The starting design is a 117-residue nanobody that sits against an AlpA family phage regulatory protein, meeting it mainly through CDR2 and CDR3. All structures and binding outcomes here are computed, and none comes from an experiment.

Target sequence: MHFSRYPFPPSSIPKPEIKPMRELRDDSLVDLKFMMEDSGMGKTFIYSEIKKGRLPVPHKIGSASRWVYADYQNWKRSHFSPLQNAS

Starting nanobody: QVQLQESGGGLVQPGGSLRLSCAASGSTVSGNGVGWYRQAPGKQREPVAISFAGGLALYAEPVKGRFTISRDNAQNKVYLQMNSLKPEDTAVYYCWLNSRETGDESWGQGTQVTVSS

Co-folded model of the target and the binder:
């Protein structure tokens, strides 16, 4: 639904760009592919971290799953902290 | 099948240094999450250092400024440089790898580090 709402200029409508980590803002959205590439963790591992409550559930934008960049960054740092949202 | 083999442990005096090595086979170090954990007698295994594929490295608070994790992609190895060692660093140190492709975690067999005067 989101793409059908865009104006249709030439067929070269750019996809939303996932910037390198140094260019991202705290409120930027990232997808699973970005997190896998940046962390080096596999899809199964990342979703197990959601199940354990260490990584927040994704925001749904249509059928797409997105995470807030700050939440992803906090997740990486949580490897040395007690489980977040445990229980 | 991923296999990890640690080496470089031993007995060292307080204030000394050791470098642990982890040789990986069956997968590359490049592109995967890697790290070091440790387990002291009677304690739970705890993370020491994590190296994310994108270059960020994190350290447990007791080792910050003393330990450095690094990678050697050409030799497919992970290192832990341990400086200013303290008796409380005494533990079995385990290499850890998460496969980006499968999400599977792999562990080495461990190497003993003993810091004693």
């Amino acid at each position: 639904m989101h793409f059908s709402r865009y104006p249709f200029p030439p067929s070269s409508i750019p996809k939303p760009e996932i910037k390198p980590m140094r260019e991202l803002r705290d409120d930027s959205l990232v997808d699973l592919k970005f997190m896998m590439e940046d962390s080096g963790m596999g899809k199964t591992f990342i979703y197990s971290e959601i199940k354990k409550g260490r990584l927040p559930v994704p925001h749904k934008i249509g059928s797409a799953s997105r995470w807030v960049y700050a939440d992803y960054q906090n997740w990486k740092r949580s490897h040395f902290s007690p489980l977040q949202n445990a229980s | 099948q991923v296999q990890l083999q640690e080496s470089g442990g031993g007995l060292v005096q307080p204030g000394g240094s050791l470098r642990l090595s982890c040789a990986a086979s069956g997968s590359t170090v490049s592109g995967n999450g890697v790290g070091w954990y440790r387990q002291a007698p009677g304690k739970q295994r705890e993370p020491v250092a994590i190296s994310f594929a994108g270059g960020l490295a994190l350290y447990a608070e007791p080792v910050k400024g003393r330990f450095t994790i690094s990678r050697d992609n050409a030799q497919n190895k992970v290192y832990l440089q341990m400086n200013s060692l303290k008796p409380e660093d005494t533990a079995v140190y385990y290499c850890w790898l998460n496969s980006r492709e499968t999400g599977d975690e792999s562990w080495g067999q461990g190497t003993q580090v003993t810091v004693s005067s």

Residues are numbered sequentially along each chain, without an antibody numbering scheme. All three CDRs meet the target's M36 to F45 stretch, where a short loop joins two helices. CDR2 and nearby framework residues also cover a second patch, from target K76 to F80. Each variant is compared with the template, the best design so far.

## Position 101, arginine

The first edit is E to R at position 101, a CDR3 residue with no steady target contact. The variant is superior by the score and becomes the template. R101 makes no steady contact either, so the contacts do not explain the gain.

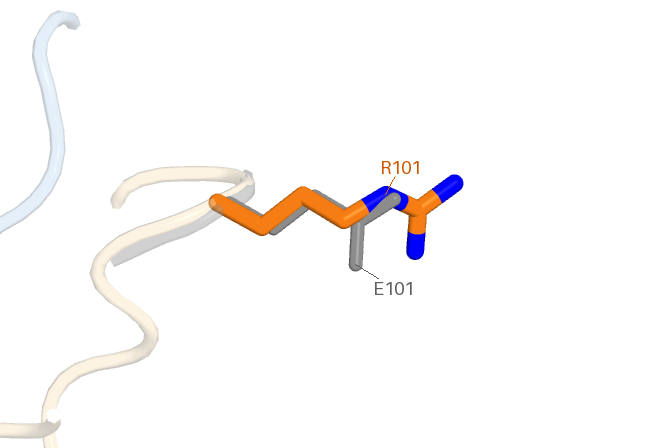
E to R at position 101, with the old side chain gray and the new one orange; target residues, blue in these close-ups, are too distant to appear. These views use one predicted model apiece and draw its polar contacts as dashes; only those that persist from model to model count as bonds in the text.

## Position 96, tyrosine

At the base of CDR3, W96 rests against target M41 and F45. Changing W to Y at position 96 is predicted to improve binding, and the edit is kept. Tyrosine only grazes those residues, so the benefit may lie in how a smaller ring fits beneath the loop.

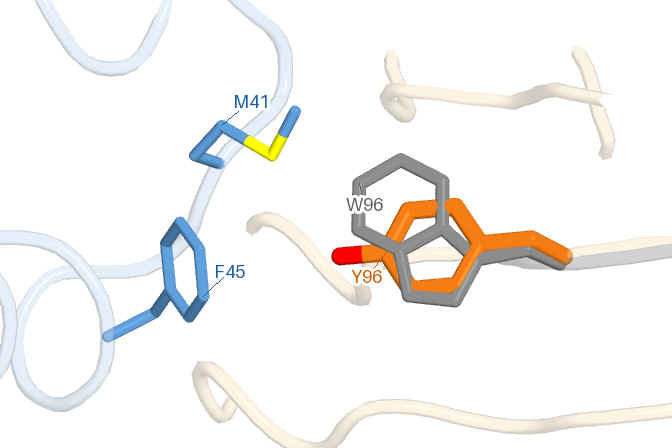
W to Y at position 96, beside target M41 and F45.

## Position 99, histidine

The edit S to H at position 99 alters a CDR3 residue whose backbone hydrogen-bonds to that of target G42. Predicted binding is far weaker, and the template stands. The variant has no reliable pose, perhaps because a bulky ring disturbs the loop shape needed for this bond.

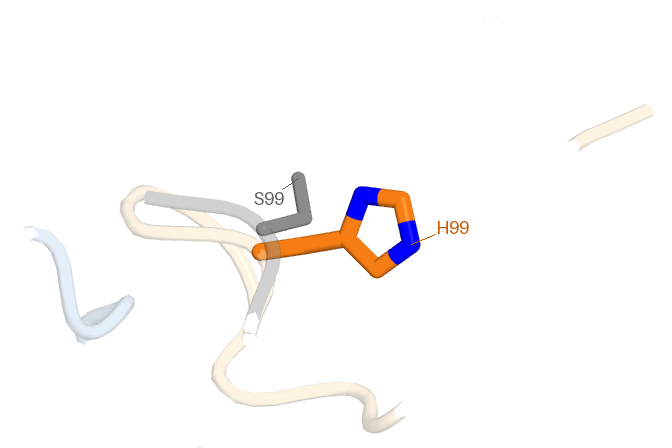
S to H at position 99, overlaid on the template's pose, with no target residue near enough to draw.

## Position 53, proline

In the template, A53 of CDR2 forms backbone hydrogen bonds with target D38 and S39. With A to P at position 53, the variant is far inferior by the score and is discarded. Its placement is uncertain. Proline lacks an amide hydrogen and restricts the backbone, either of which could spoil this pairing.

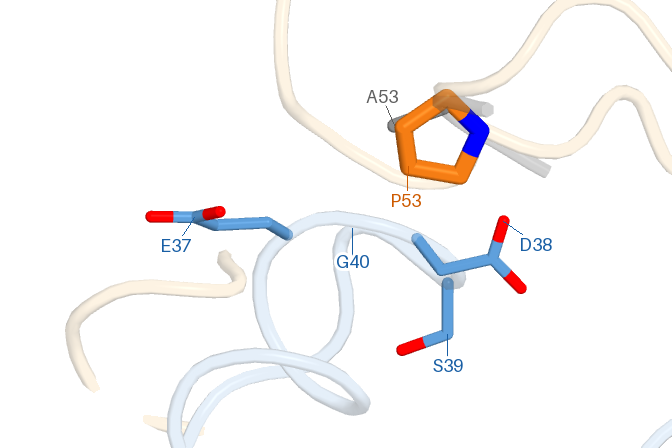
A to P at position 53, overlaid on the template's pose near target E37 to G40.

## Position 100, glycine

Next comes R to G at position 100, where the CDR3 arginine lies against target M36, E37 and G40. The edit is predicted to impair binding severely and is dropped. No dependable pose emerges, plausibly because glycine both removes the contacting side chain and loosens the loop.

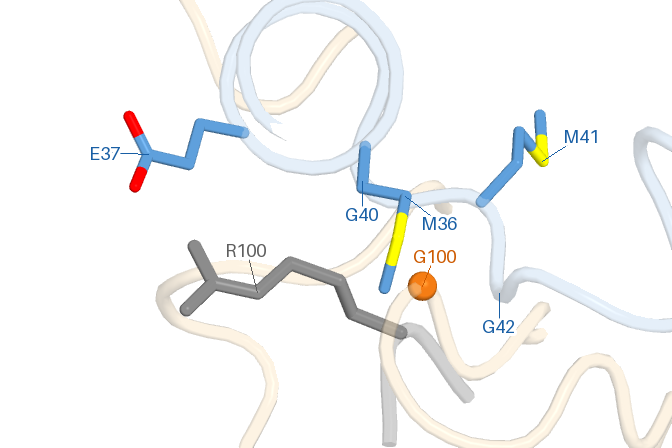
R to G at position 100, overlaid on the template's pose near target M36, E37 and G40.

## Position 96, valine

The template's Y96 only brushes target M41 and F45. After Y to V at position 96, predicted binding is much weaker, so tyrosine stays. The variant cannot be placed with confidence. Since both tryptophan and tyrosine support a pose, a ring may fill space that short, branched valine cannot.

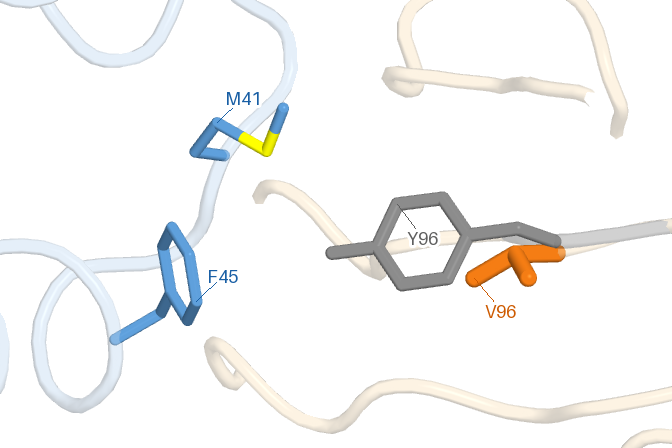
Y to V at position 96, overlaid on the template's pose beside target M41 and F45.

## Position 33, alanine

In CDR1, G33 makes a backbone hydrogen bond with target G40. The edit G to A at position 33 is predicted to improve binding and joins the template. Alanine keeps the bond and adds packing against target G40 and M41, suggesting that its methyl group fills a small gap. Elsewhere, binder R100 gains a salt bridge with target E37, while binder A53 loses its bond to target D38.

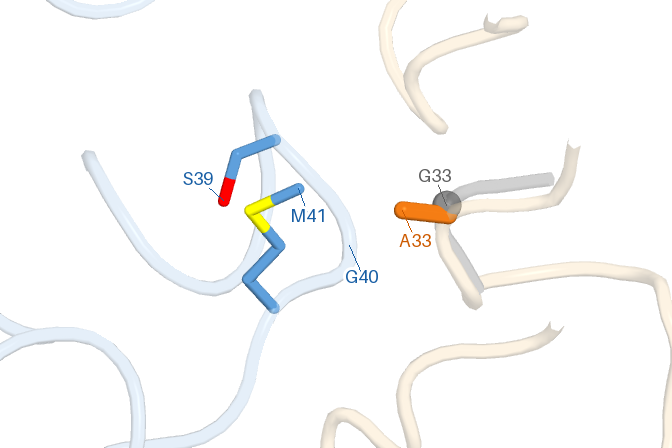
G to A at position 33, beside target S39, G40 and M41.

## Position 53, tyrosine

Binder A53 now pairs only with the backbone of target S39. A variant with A to Y at position 53 is far inferior by the score and is set aside. It yields no trustworthy pose. With the two backbones so close, there is probably little room for a large ring.

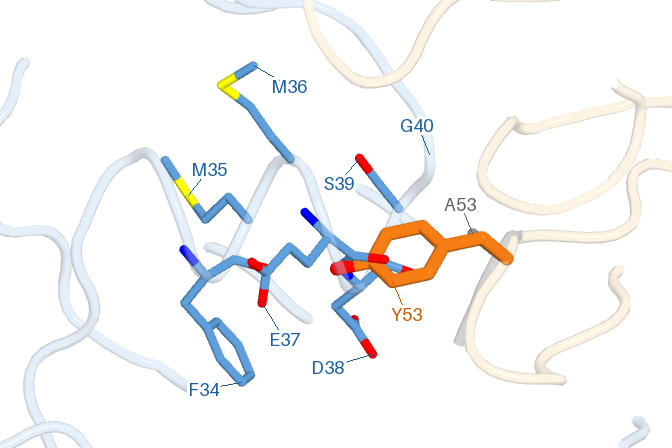
A to Y at position 53, overlaid on the template's pose near target F34 to G40.

## Position 98, glutamine

N98 in CDR3 packs against target M41 and F45 and hydrogen-bonds to the backbone of target G42. Changing N to Q at position 98 weakens predicted binding, so asparagine remains. Glutamine keeps these contacts, and binder R100 now reaches target M41. However, binder S99 loses its bond to target G42, and R100 loses its salt bridge. The extra methylene seems to displace the neighboring loop.

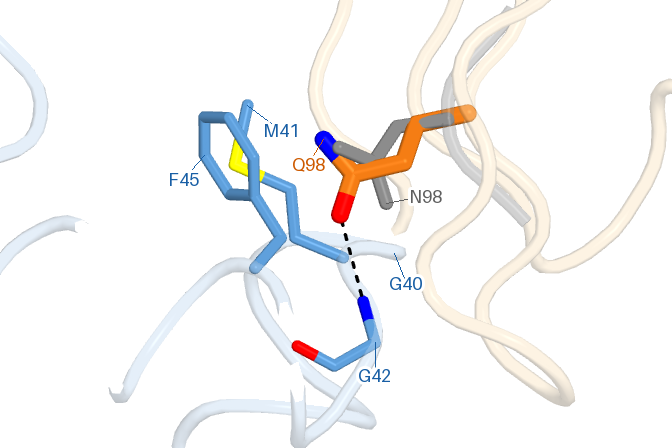
N to Q at position 98, beside target M41, G42 and F45.

## Position 52, arginine

The edit F to R at position 52 replaces a CDR2 ring nestled against target S39, M41 and K76. It is predicted to impair binding greatly and is not kept. No convincing pose is found. Arginine probably replaces the ring's nonpolar packing poorly, and it would put a positive charge near the target's lysine.

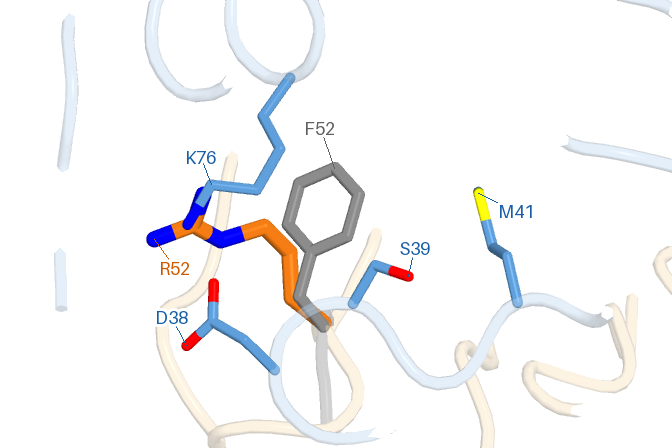
F to R at position 52, overlaid on the template's pose near target S39, M41 and K76.

## Position 56, threonine

L56 in CDR2 leans on target K76. With L to T at position 56, predicted binding is essentially unchanged, and the template is retained. Threonine hardly reaches the lysine, but binder L58 now packs against it, and binder A53 regains its bond to target D38. These contacts may compensate.

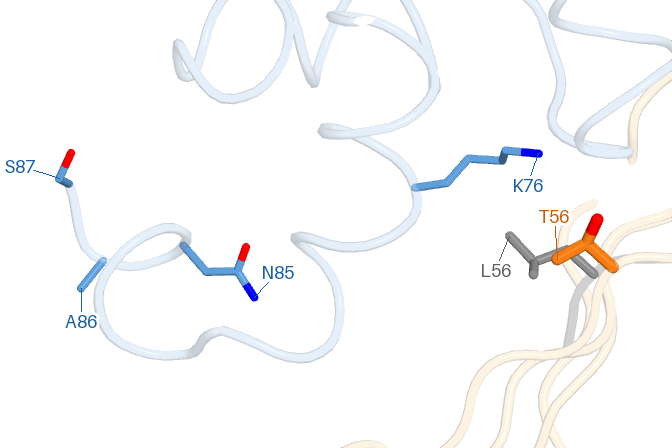
L to T at position 56, near target K76 and N85 to S87.

## Position 98, histidine

The edit N to H at position 98 again replaces the asparagine that contacts target M41, G42 and F45. The variant is inferior by the score and is dropped. Histidine preserves those contacts, and binder A53 and R100 pick up target D38 and M41, respectively. Yet the binder's S99 bond and R100 salt bridge vanish, as does a hydrogen bond from binder T102 to target T44. Like glutamine, histidine appears too large to leave the loop undisturbed.

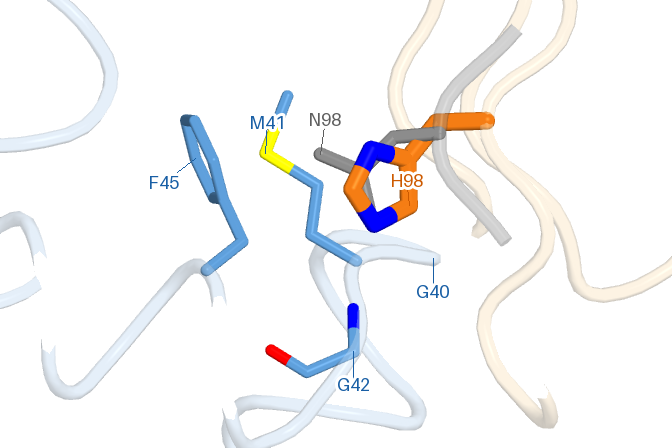
N to H at position 98, beside target M41, G42 and F45.

## Position 100, asparagine

Binder R100 packs against target M36, E37 and G40, with a salt bridge to E37. Changing R to N at position 100 leaves the variant about level by the score, so arginine stays. Asparagine hydrogen-bonds to the backbone of target M36, and it both packs against target G40 and pairs with its backbone. These bonds apparently offset the lost salt bridge, an exchange that glycine did not achieve.

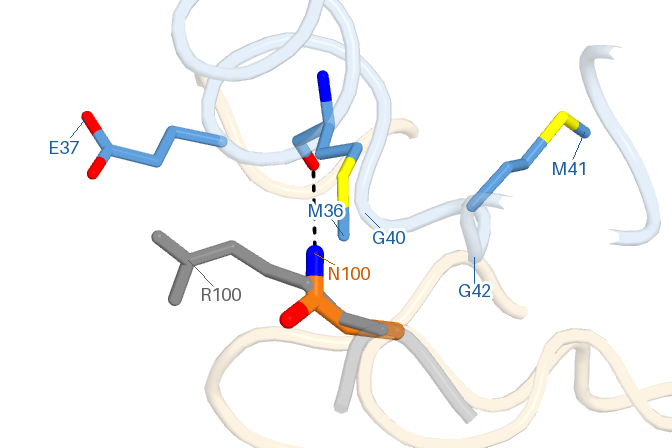
R to N at position 100, beside target M36, E37 and G40.

## Position 102, leucine

T102 in CDR3 hydrogen-bonds through its backbone to target T44. The edit T to L at position 102 is predicted to impair binding and is rejected. Leucine has no steady target contact, and binder S99 loses its bond to target G42, although binder R100 gains contact with target M41. Threonine may help hold the loop in shape.

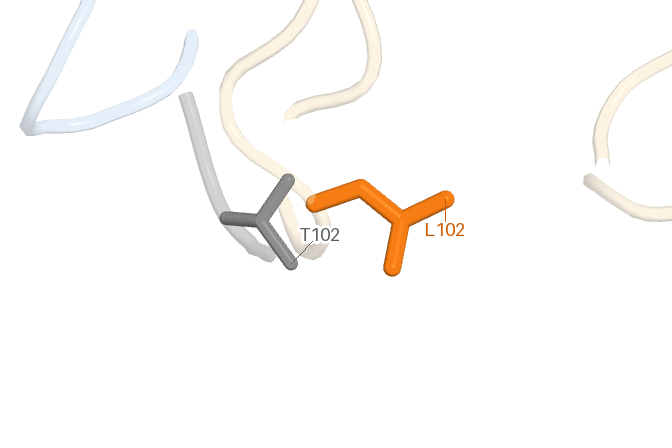
T to L at position 102, with no target residue near enough to draw.

## Position 58, phenylalanine

L58 in CDR2 lies against target R77 and F80. Predicted binding is weaker with L to F at position 58, and the template stands. Phenylalanine touches the same residues, so the contacts give no clear reason, though its bulk may fit less comfortably.

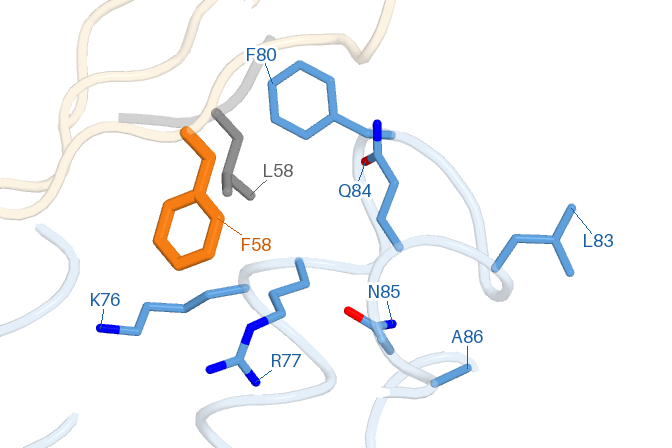
L to F at position 58, near target K76, R77 and F80.

## Position 58, threonine

The edit L to T at position 58 puts a smaller, more polar residue where leucine meets target R77 and F80. Predicted binding is about the same, and leucine is retained. Threonine keeps both contacts, suggesting that a modest side chain suffices.

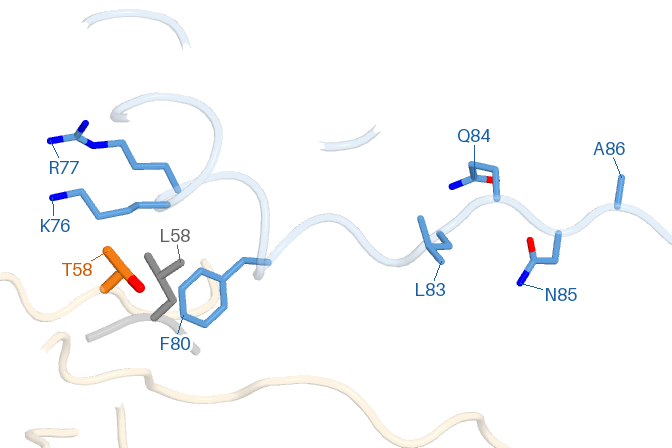
L to T at position 58, near target K76, R77 and F80.

## Position 59, leucine

Y59 in CDR2 makes only glancing contact with target F80. The edit Y to L at position 59 is neutral by the score and is not adopted. Leucine's contact is equally faint, consistent with a position at the edge of the interface.

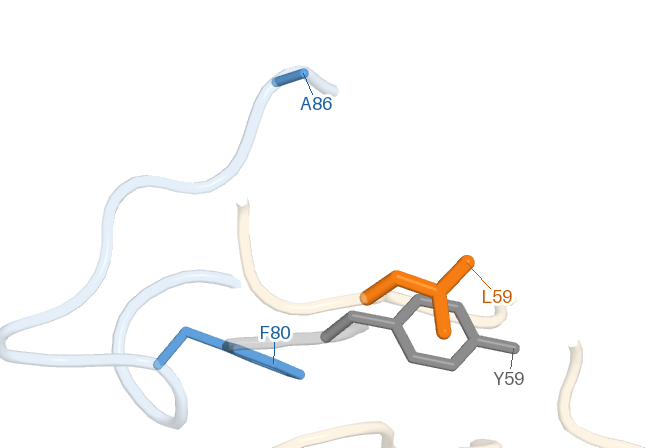
Y to L at position 59, near target F80 and A86.

## What the target wants from a binder

The best design carries three edits: G to A at position 33, W to Y at position 96 and E to R at position 101. Its predicted binding is far stronger than that of the starting design, and its interface is modelled with confidence.

Final nanobody: QVQLQESGGGLVQPGGSLRLSCAASGSTVSGNAVGWYRQAPGKQREPVAISFAGGLALYAEPVKGRFTISRDNAQNKVYLQMNSLKPEDTAVYYCYLNSRRTGDESWGQGTQVTVSS

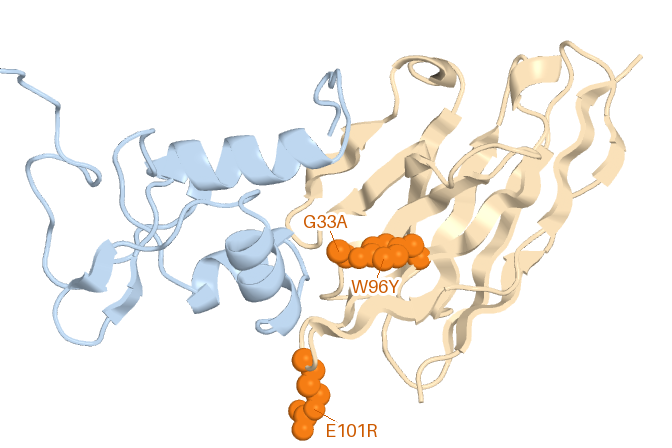
The final complex, with the target pale blue, the binder pale orange and the side chains that differ from the start as orange spheres.

The predictions favor close backbone pairing with target D38 to G42, supplied by binder A33, A53, G54 and S99. Small residues suit these positions, with alanine preferred to glycine at 33. Around target M41 and F45, the favored binder residues are phenylalanine at 52, tyrosine at 96 and the compact asparagine at 98. Binder position 100 accepts arginine or asparagine, each able to make polar contacts near target M36 and E37. Threonine is preferred to leucine at 102, and arginine to glutamate at 101, the latter without an evident contact.

The target's K76 to F80 patch is covered mainly by nonpolar side chains, including binder P47, I50, L58 and A60 around target F80. The binder has some latitude here, tolerating threonine at 56 or 58 and leucine at 59.

The predictions most strongly disfavor arginine at binder position 52, proline or tyrosine at 53, valine at 96, histidine at 99 and glycine at 100. Larger side chains at 58 and 98 also carry a predicted cost, even when their own contacts survive.